# Editing a minibinder against a gene transfer agent family protein

Target, a gene transfer agent family protein from Methylobacteriaceae: MSDTTVTAFLGDRDRAFDLTPQVIELERVTGTGIGALIRRVIAGDFHATDMPEIVRLGLIGGGEKPKDAAALVAAYVTGRPLAETHQLATLIALALWNGVPKVAEAKVPEDELPGGFEIRFPDGRVEIVSGEAA

Starting binder: GHLRIRAKDRIIEADADPNEVNLLPSMKPGSKLTVFVDGEPVMILRGNQSATRRSPSQIFFMAKDSRARRLRLTVIIEYPKGRKAKFVLEIER

Computed backbone of the complex, before any changes:
Amino acid sequence: MSDTTVTAFLGDRDRAFDLTPQVIELERVTGTGIGALIRRVIAGDFHATDMPEIVRLGLIGGGEKPKDAAALVAAYVTGRPLAETHQLATLIALALWNGVPKVAEAKVPEDELPGGFEIRFPDGRVEIVSGEAA
Amino acid sequence: GHLRIRAKDRIIEADADPNEVNLLPSMKPGSKLTVFVDGEPVMILRGNQSATRRSPSQIFFMAKDSRARRLRLTVIIEYPKGRKAKFVLEIER
Repeated sequence: MSDTTVTAFLGDRDRAFDLTPQVIELERVTGTGIGALIRRVIAGDFHATDMPEIVRLGLIGGGEKPKDAAALVAAYVTGRPLAETHQLATLIALALWNGVPKVAEAKVPEDELPGGFEIRFPDGRVEIVSGEAA
Repeated sequence: GHLRIRAKDRIIEADADPNEVNLLPSMKPGSKLTVFVDGEPVMILRGNQSATRRSPSQIFFMAKDSRARRLRLTVIIEYPKGRKAKFVLEIER
């Protein structure tokens, strides 16, 4: 819907996240201006509470009730490896910073595609690069 | 606007806005994706294909020096049956 709404998996299903309605509150609860916060989170210099708050307020801005957002964070974010939370928080923060590109009708790669990595250009050109077995 | 991407034995060039280029690793639900930028782990993602899509601008924003004009992106995908694939892309803007 909005240019800054991103859909991502949390817990048991895809959910909407949108920090735009919550930017002032996010600044208040983290004590940090939004630009500095986004940069430190993405660079890995985050404070422990930055990422749960980004997820929580992203959920609220995406339409979750505040109690439900807090419950989701408690159930699926608290106690998880920081890298998992960082992945989600980065996605949400980047959606705020860059907007969410209009989703092209990307073909979902087949399961077990050996090493496919697509690079899609705005003119429709698609390049596929091969990976190595690891 | 120029992008140059070196991947294994290929060099891919485009005159494109980095924000409008999509880097889309092959994934499905149950896959695990781990992303490194210049050797540092920056992202772990599970499942959802749309959540794995990134642009070069987003990748450069994740680098320690967001003004860098060149970086190495390493992506490791573990598929649900345990097979792993590794991609190394050197991206220059």

Nothing here is measured; all structures and binding effects are computational predictions.

## Variant 1

Taken together, p.Arg54Ile + p.Tyr79Asp appear roughly binding-neutral in the prediction. Both edits change binder strands, removing a positive charge and introducing a negative one. Neither design docks convincingly, so there are no contacts to compare. The starting design remains the parent.

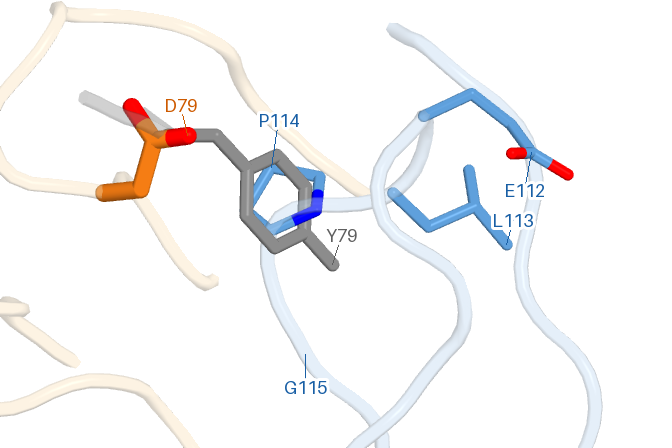
p.Tyr79Asp near target Glu112 to Gly115, with the old side chain gray, the new one orange and target residues blue. The close-ups each come from a single predicted structure, whose polar contacts are dashed; the text follows the consensus of the predictions, so the two can differ.

## Variant 2

By the model's reckoning, p.Ser26Thr + p.Ser57Ala + p.Tyr79Asp gives a stronger binder, which becomes the parent. A credible complex emerges: binder Thr26 forms a backbone hydrogen bond with target Gly116, Asp79 rests against target Pro114, and helical Ala57 makes no lasting contact. Threonine's preference for strands may aid the pairing, although no edit is isolated.

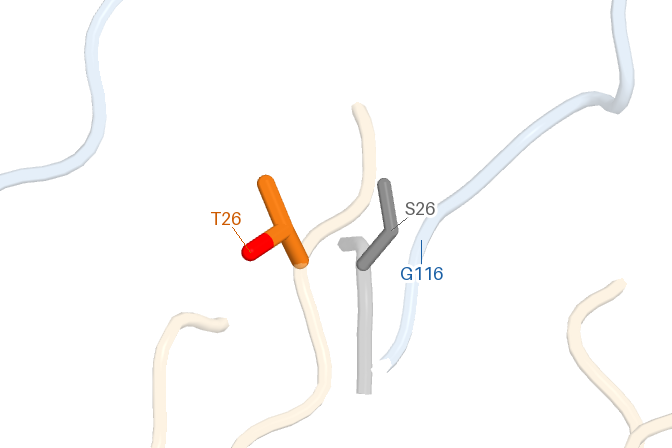
p.Ser26Thr beside target Gly116, with the old binder superimposed on the new pose.

## Variant 3

p.Pro25Glu + p.Ala85Ser + p.Phe87Glu may leave the binder far less potent, the model suggests. In the parent, which is kept, Pro25 touches target Phe117, Ala85 meets target Leu113 and Pro114, and Phe87 covers target Gly116, Phe117 and Val129 to Gly131. Docking becomes uncertain, probably because these largely nonpolar strand contacts accommodate polar and charged groups poorly.

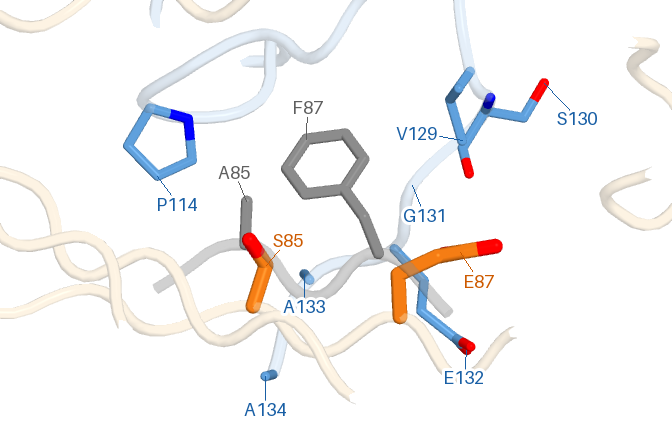
p.Phe87Glu and p.Ala85Ser on the parent's pose, near target Pro114 and Val129 to Ala134.

## Variant 4

In combination, p.Thr26Phe + p.Met62Lys + p.Lys84Ala appear to disfavor predicted binding and are dropped. In the parent, Thr26 and Lys84 pair through their backbones with target Gly116 and Ala134, while helical Met62 lies against target His86. The variant has no reliable placement. A bulky ring at 26, a charge at 62 or lost packing at 84 could each contribute.

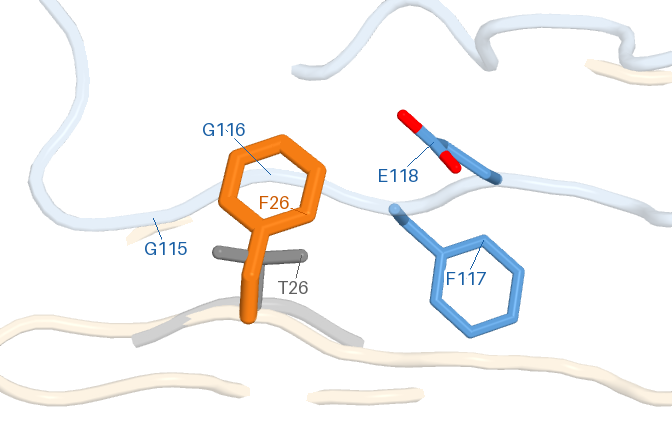
p.Thr26Phe on the parent's pose, beside target Gly115 to Glu118.

## Variant 5

The model rates p.Glu13Asp + p.Arg53Glu + p.Arg54Val a weaker binder, so the parent stays. Binder Glu13 bonds through its backbone to target Arg125, Arg53 grazes target Leu91, and Arg54 leans on target Asn98. The edits shorten these side chains and reverse a charge. No dependable pose results, and the modest original contacts do not reveal why.

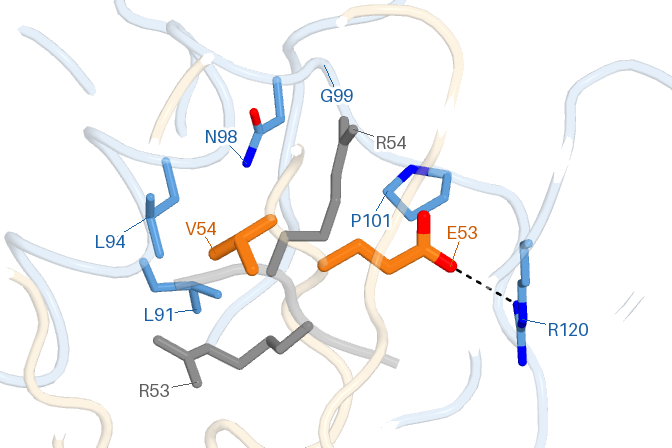
p.Arg53Glu and p.Arg54Val near target Leu91, Leu94 and Asn98.

## Variant 6

p.Ala14Tyr + p.Val42Ser + p.Gln49Asn is predicted to make the binder less potent and is set aside. Binder Ala14 sits against target Phe121, the Val42 backbone bonds to target Gln87, and loop residue Gln49 hydrogen-bonds with target Thr5 and Thr7. The variant docks unconvincingly: tyrosine may crowd its site, serine may weaken its strand, or asparagine may fall short.

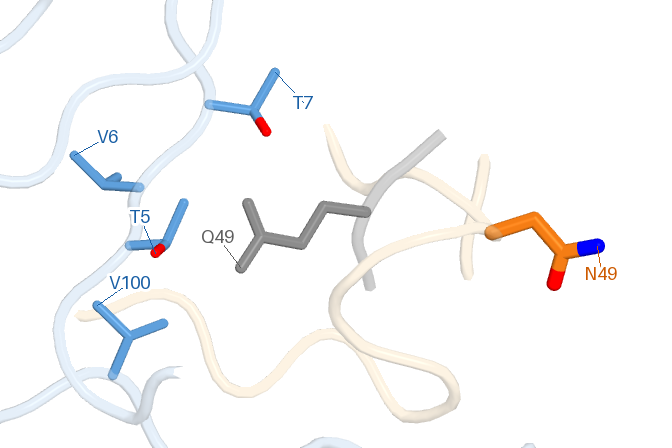
p.Gln49Asn on the parent's pose, near target Thr5, Val6, Thr7 and Val100.

## Variant 7

As a set, p.Arg10Val + p.Glu13Asp + p.Leu24His appear strongly unfavorable in the model and are discarded. Binder Arg10 forms a salt bridge with target Glu127 and bonds to the target Ile128 backbone; valine's side chain can do neither. Leu24 pairs with target Glu118 and packs against target Arg120, where polar histidine may fit less well. Aspartate again shortens position 13, and no trustworthy complex forms.

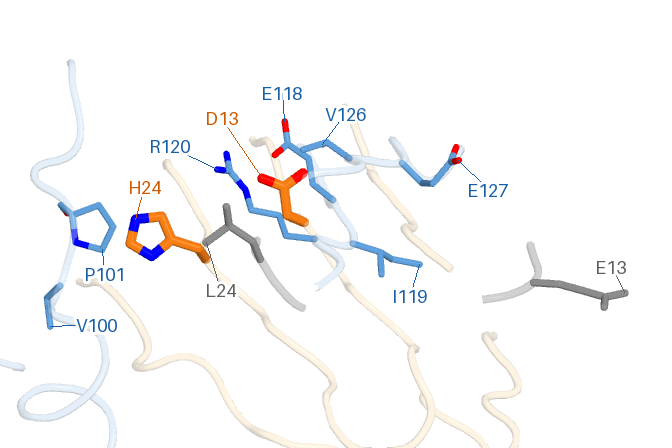
p.Leu24His and p.Glu13Asp on the parent's pose, near target Glu118 to Arg120, Val126 and Glu127.

## Variant 8

By computation, p.Leu23Ala + p.Arg53Gln binds far more weakly than the parent, which is retained. Binder Leu23 extends from its strand onto target Phe117 and Ile119, whereas Arg53 only brushes target Leu91. A hydrophobic gap left by alanine could explain the now uncertain docking, though losing arginine may also matter.

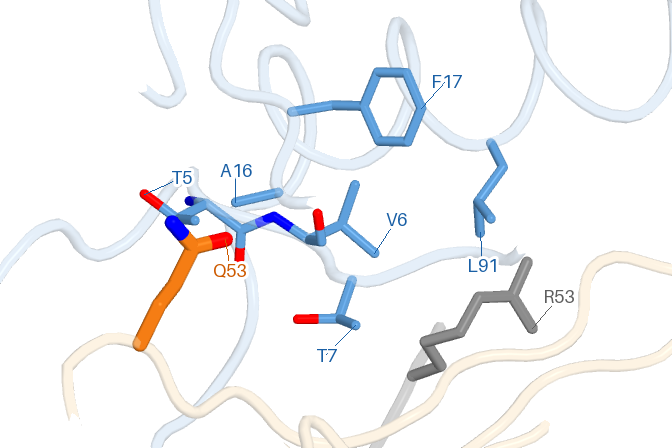
p.Arg53Gln on the parent's pose, near target Thr5 to Thr7, Ala16, Phe17 and Leu91.

## Variant 9

p.Pro29Lys + p.Pro56Leu may render the binder more potent, according to the model, and both edits carry forward. Loop residue 29, previously without a steady partner, skims target Glu105, while helical residue 56 gives up its contact with target Leu94. Elsewhere, binder Arg53 gains a hydrogen bond to the target Gly99 backbone, and Gln49 trades its bond to the target Thr7 backbone for packing on target Val103. Removing the rigid prolines perhaps lets the binder settle differently.

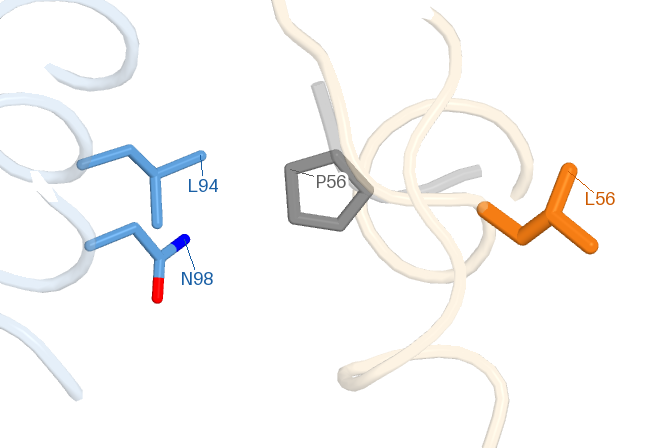
p.Pro56Leu near target Leu94 and Asn98.

## Variant 10

Together, p.Thr52Leu + p.Arg54Ile + p.Leu71Ile appear to favor predicted binding greatly, giving a new parent. Binder residue 52, formerly disengaged, now packs against target Leu91, and residue 54 shifts from that leucine to target Leu94. Position 71 stays off the interface. Binder Met43 and Ile44 also gain contacts with this target helix, although the recent Gly99 and Val103 contacts disappear.

Nonpolar side chains plausibly suit the helix's leucines. Yet Ile54 brings no evident gain in variant 1, nor does Val54 in variant 5, so any benefit seems to depend on context.

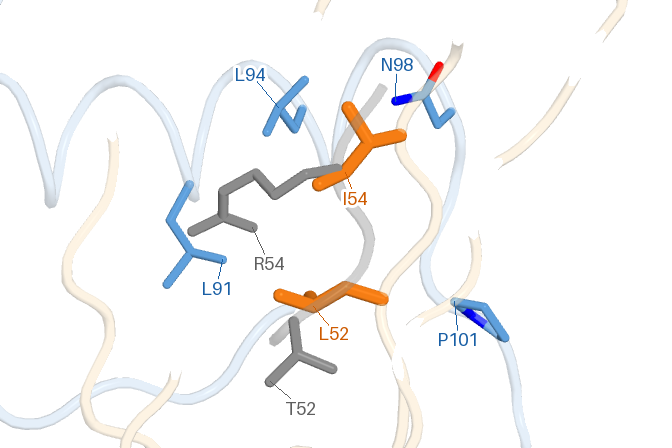
p.Arg54Ile and p.Thr52Leu near target Leu91, Leu94, Asn98 and Pro101.

## Variant 11

In the model's estimate, p.Glu13Gln + p.Ser50Asn + p.Phe87Tyr is a stronger binder and replaces the parent. Tyr87 keeps most of phenylalanine's packing and adds hydrogen bonding to the backbone of target Gly115 and Gly116, a plausible source of the gain. Gln13 retains its backbone bond to target Arg125, while Asn50 loses serine's bond to target Val103. Nearby, binder Asn48 gains a hydrogen bond with target Asp14, and Gln49 meets target Val100.

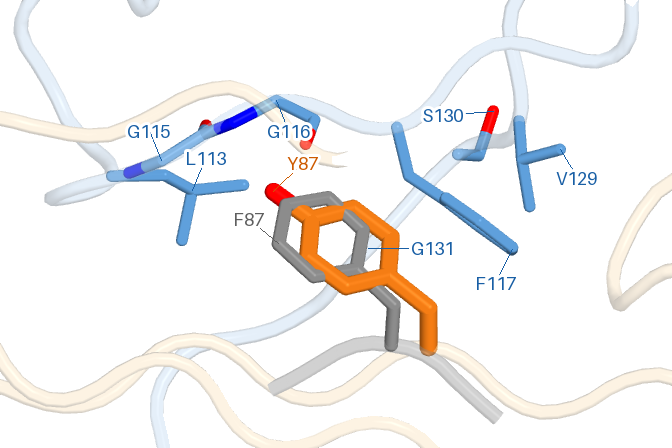
p.Phe87Tyr among target Leu113, Gly115 to Phe117 and Val129 to Gly131.

## Variant 12

p.Asn22Gln + p.Asn50Leu + p.Lys86His is expected to leave the binder far less potent and is not adopted. Binder residues 22 and 86 keep their backbone pairing with target Arg120 and Glu132, but His86 packs on target Ala134 instead of Glu132, and Leu50 loses touch with target Val103. Binder Met43 and Leu45 release target Thr90, and Asn48 loses its backbone bond with target Thr7. These indirect losses may matter most.

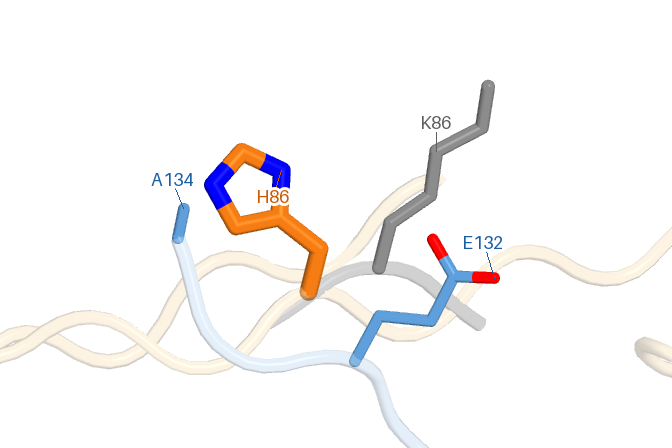
p.Lys86His beside target Glu132 and Ala134.

## Variant 13

Jointly, p.Ile5Ala + p.Ile77Val + p.Leu89Gln appear to disfavor modelled binding sharply, leaving the parent in place. Binder Ile5 packs on target Ile119 and Phe121, Leu89 on target Phe117 and Val129, and Ile77 only skims target Pro114 to Gly116. Trimming these strand residues or making them polar probably erodes the hydrophobic interface, and no credible pose remains.

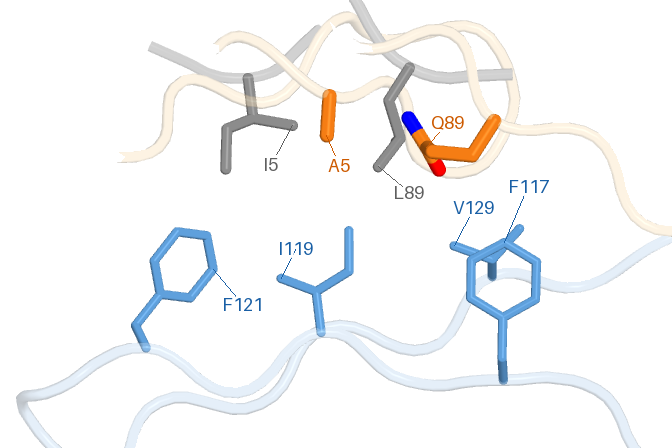
p.Leu89Gln and p.Ile5Ala near target Phe117, Ile119, Phe121 and Val129.

## Variant 14

The model judges p.Glu20Ile + p.Tyr87Val a far weaker binder, and the parent stands. Binder Glu20 rests in a loop against target Pro122, and Tyr87 spans target Gly116, Phe117 and Val129 to Gly131. Docking is no longer reliable. Valine lacks both the ring and the hydroxyl, suggesting that hydrophobicity alone is insufficient, though Ile20 may share responsibility.

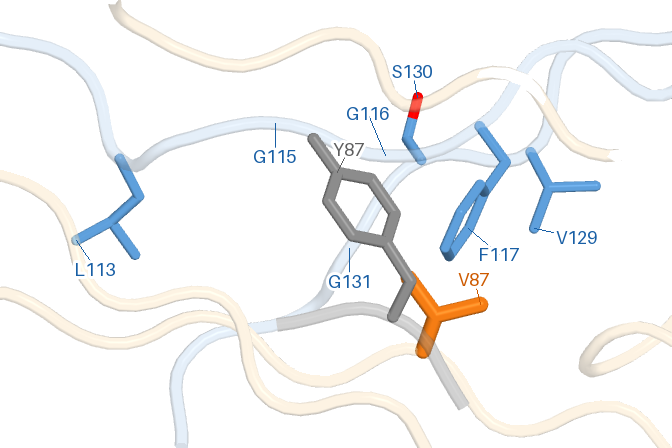
p.Tyr87Val near target Leu113, Gly115 to Phe117 and Val129 to Gly131.

## Variant 15

p.Glu20Asp + p.Asn50Glu may make the binder far less potent, by prediction, and is not kept. One loop edit shortens the side chain touching target Pro122; the other adds a charge where asparagine grazes target Val103. Such light contacts do not readily explain why the variant loses a dependable pose.

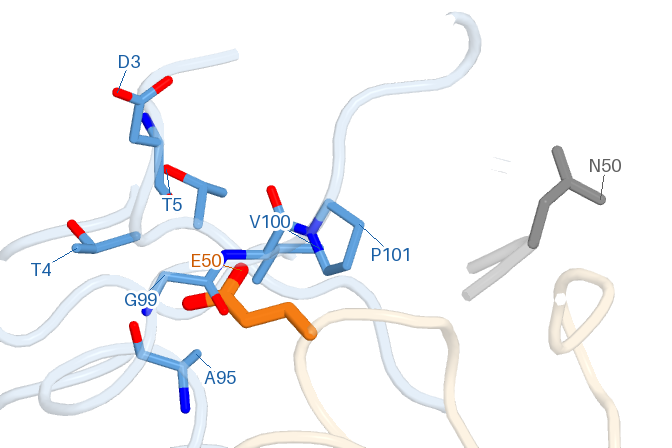
p.Asn50Glu on the parent's pose, near target Asp3 to Thr5, Ala95 and Gly99 to Pro101.

## Variant 16

Taken together, p.Asp79Tyr + p.Tyr87Phe appear to disfavor predicted binding strongly and are dropped. Both restore starting residues. Tyr79 loses aspartate's contact with target Pro114, while Phe87 packs broadly but cannot hydrogen-bond to target Gly115 and Gly116. Binder Ile5 and Ala85 also release target Phe121 and Leu113. The result supports the Asp79 and Tyr87 combination without separating their contributions.

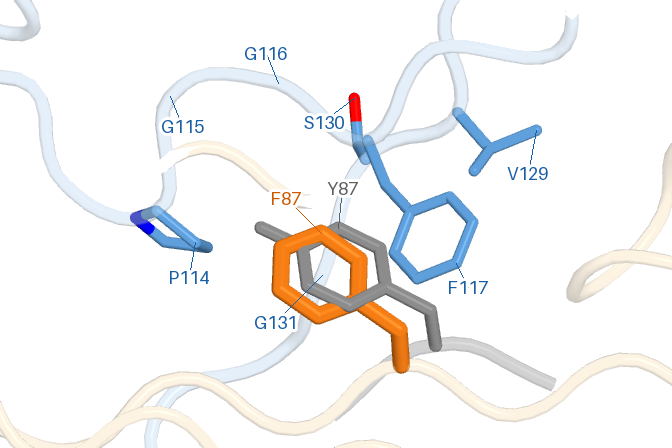
p.Tyr87Phe among target Pro114 to Phe117 and Val129 to Gly131.

## What the predictions favor

The best design is variant 11, which accumulates the edits of variants 2, 9, 10 and 11. It has a well-defined modelled interface and is predicted to bind far better than the start.

Final binder: GHLRIRAKDRIIQADADPNEVNLLPTMKKGSKLTVFVDGEPVMILRGNQNALRISLAQIFFMAKDSRARRIRLTVIIEDPKGRKAKYVLEIER

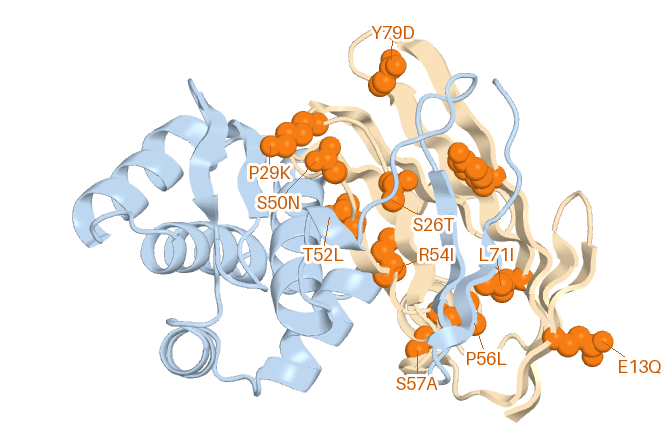
The final complex, with the target pale blue, the binder pale orange and side chains changed from the start as orange spheres.

Because edits come in groups, individual preferences remain inferences. The predictions favor a binder that pairs with the target's strand edges, here through residues 22, 24, 26, 84 and 86, and covers target Phe117, Ile119, Phe121 and Val129 with sizable nonpolar side chains such as Ile5, Leu23 and Leu89. Binder position 87 suits an aromatic ring, preferably tyrosine, with Asp79 nearby against target Pro114.

Target Leu91 and Leu94 offer a second hydrophobic surface, met by binder Met43, Leu45, Leu52 and Ile54. Polar partners complete the interface: binder Arg10 with target Glu127, Asn48 and Gln49 with target Thr7, and Arg53 with target Asn98.

The predictions argue against shrinking the hydrophobic anchors, making them polar, or adding bulk at binder positions 14 and 26. Even lightly engaged loop residues deserve caution, since every variant replacing binder Glu20 or Asn50 is predicted to bind far more weakly.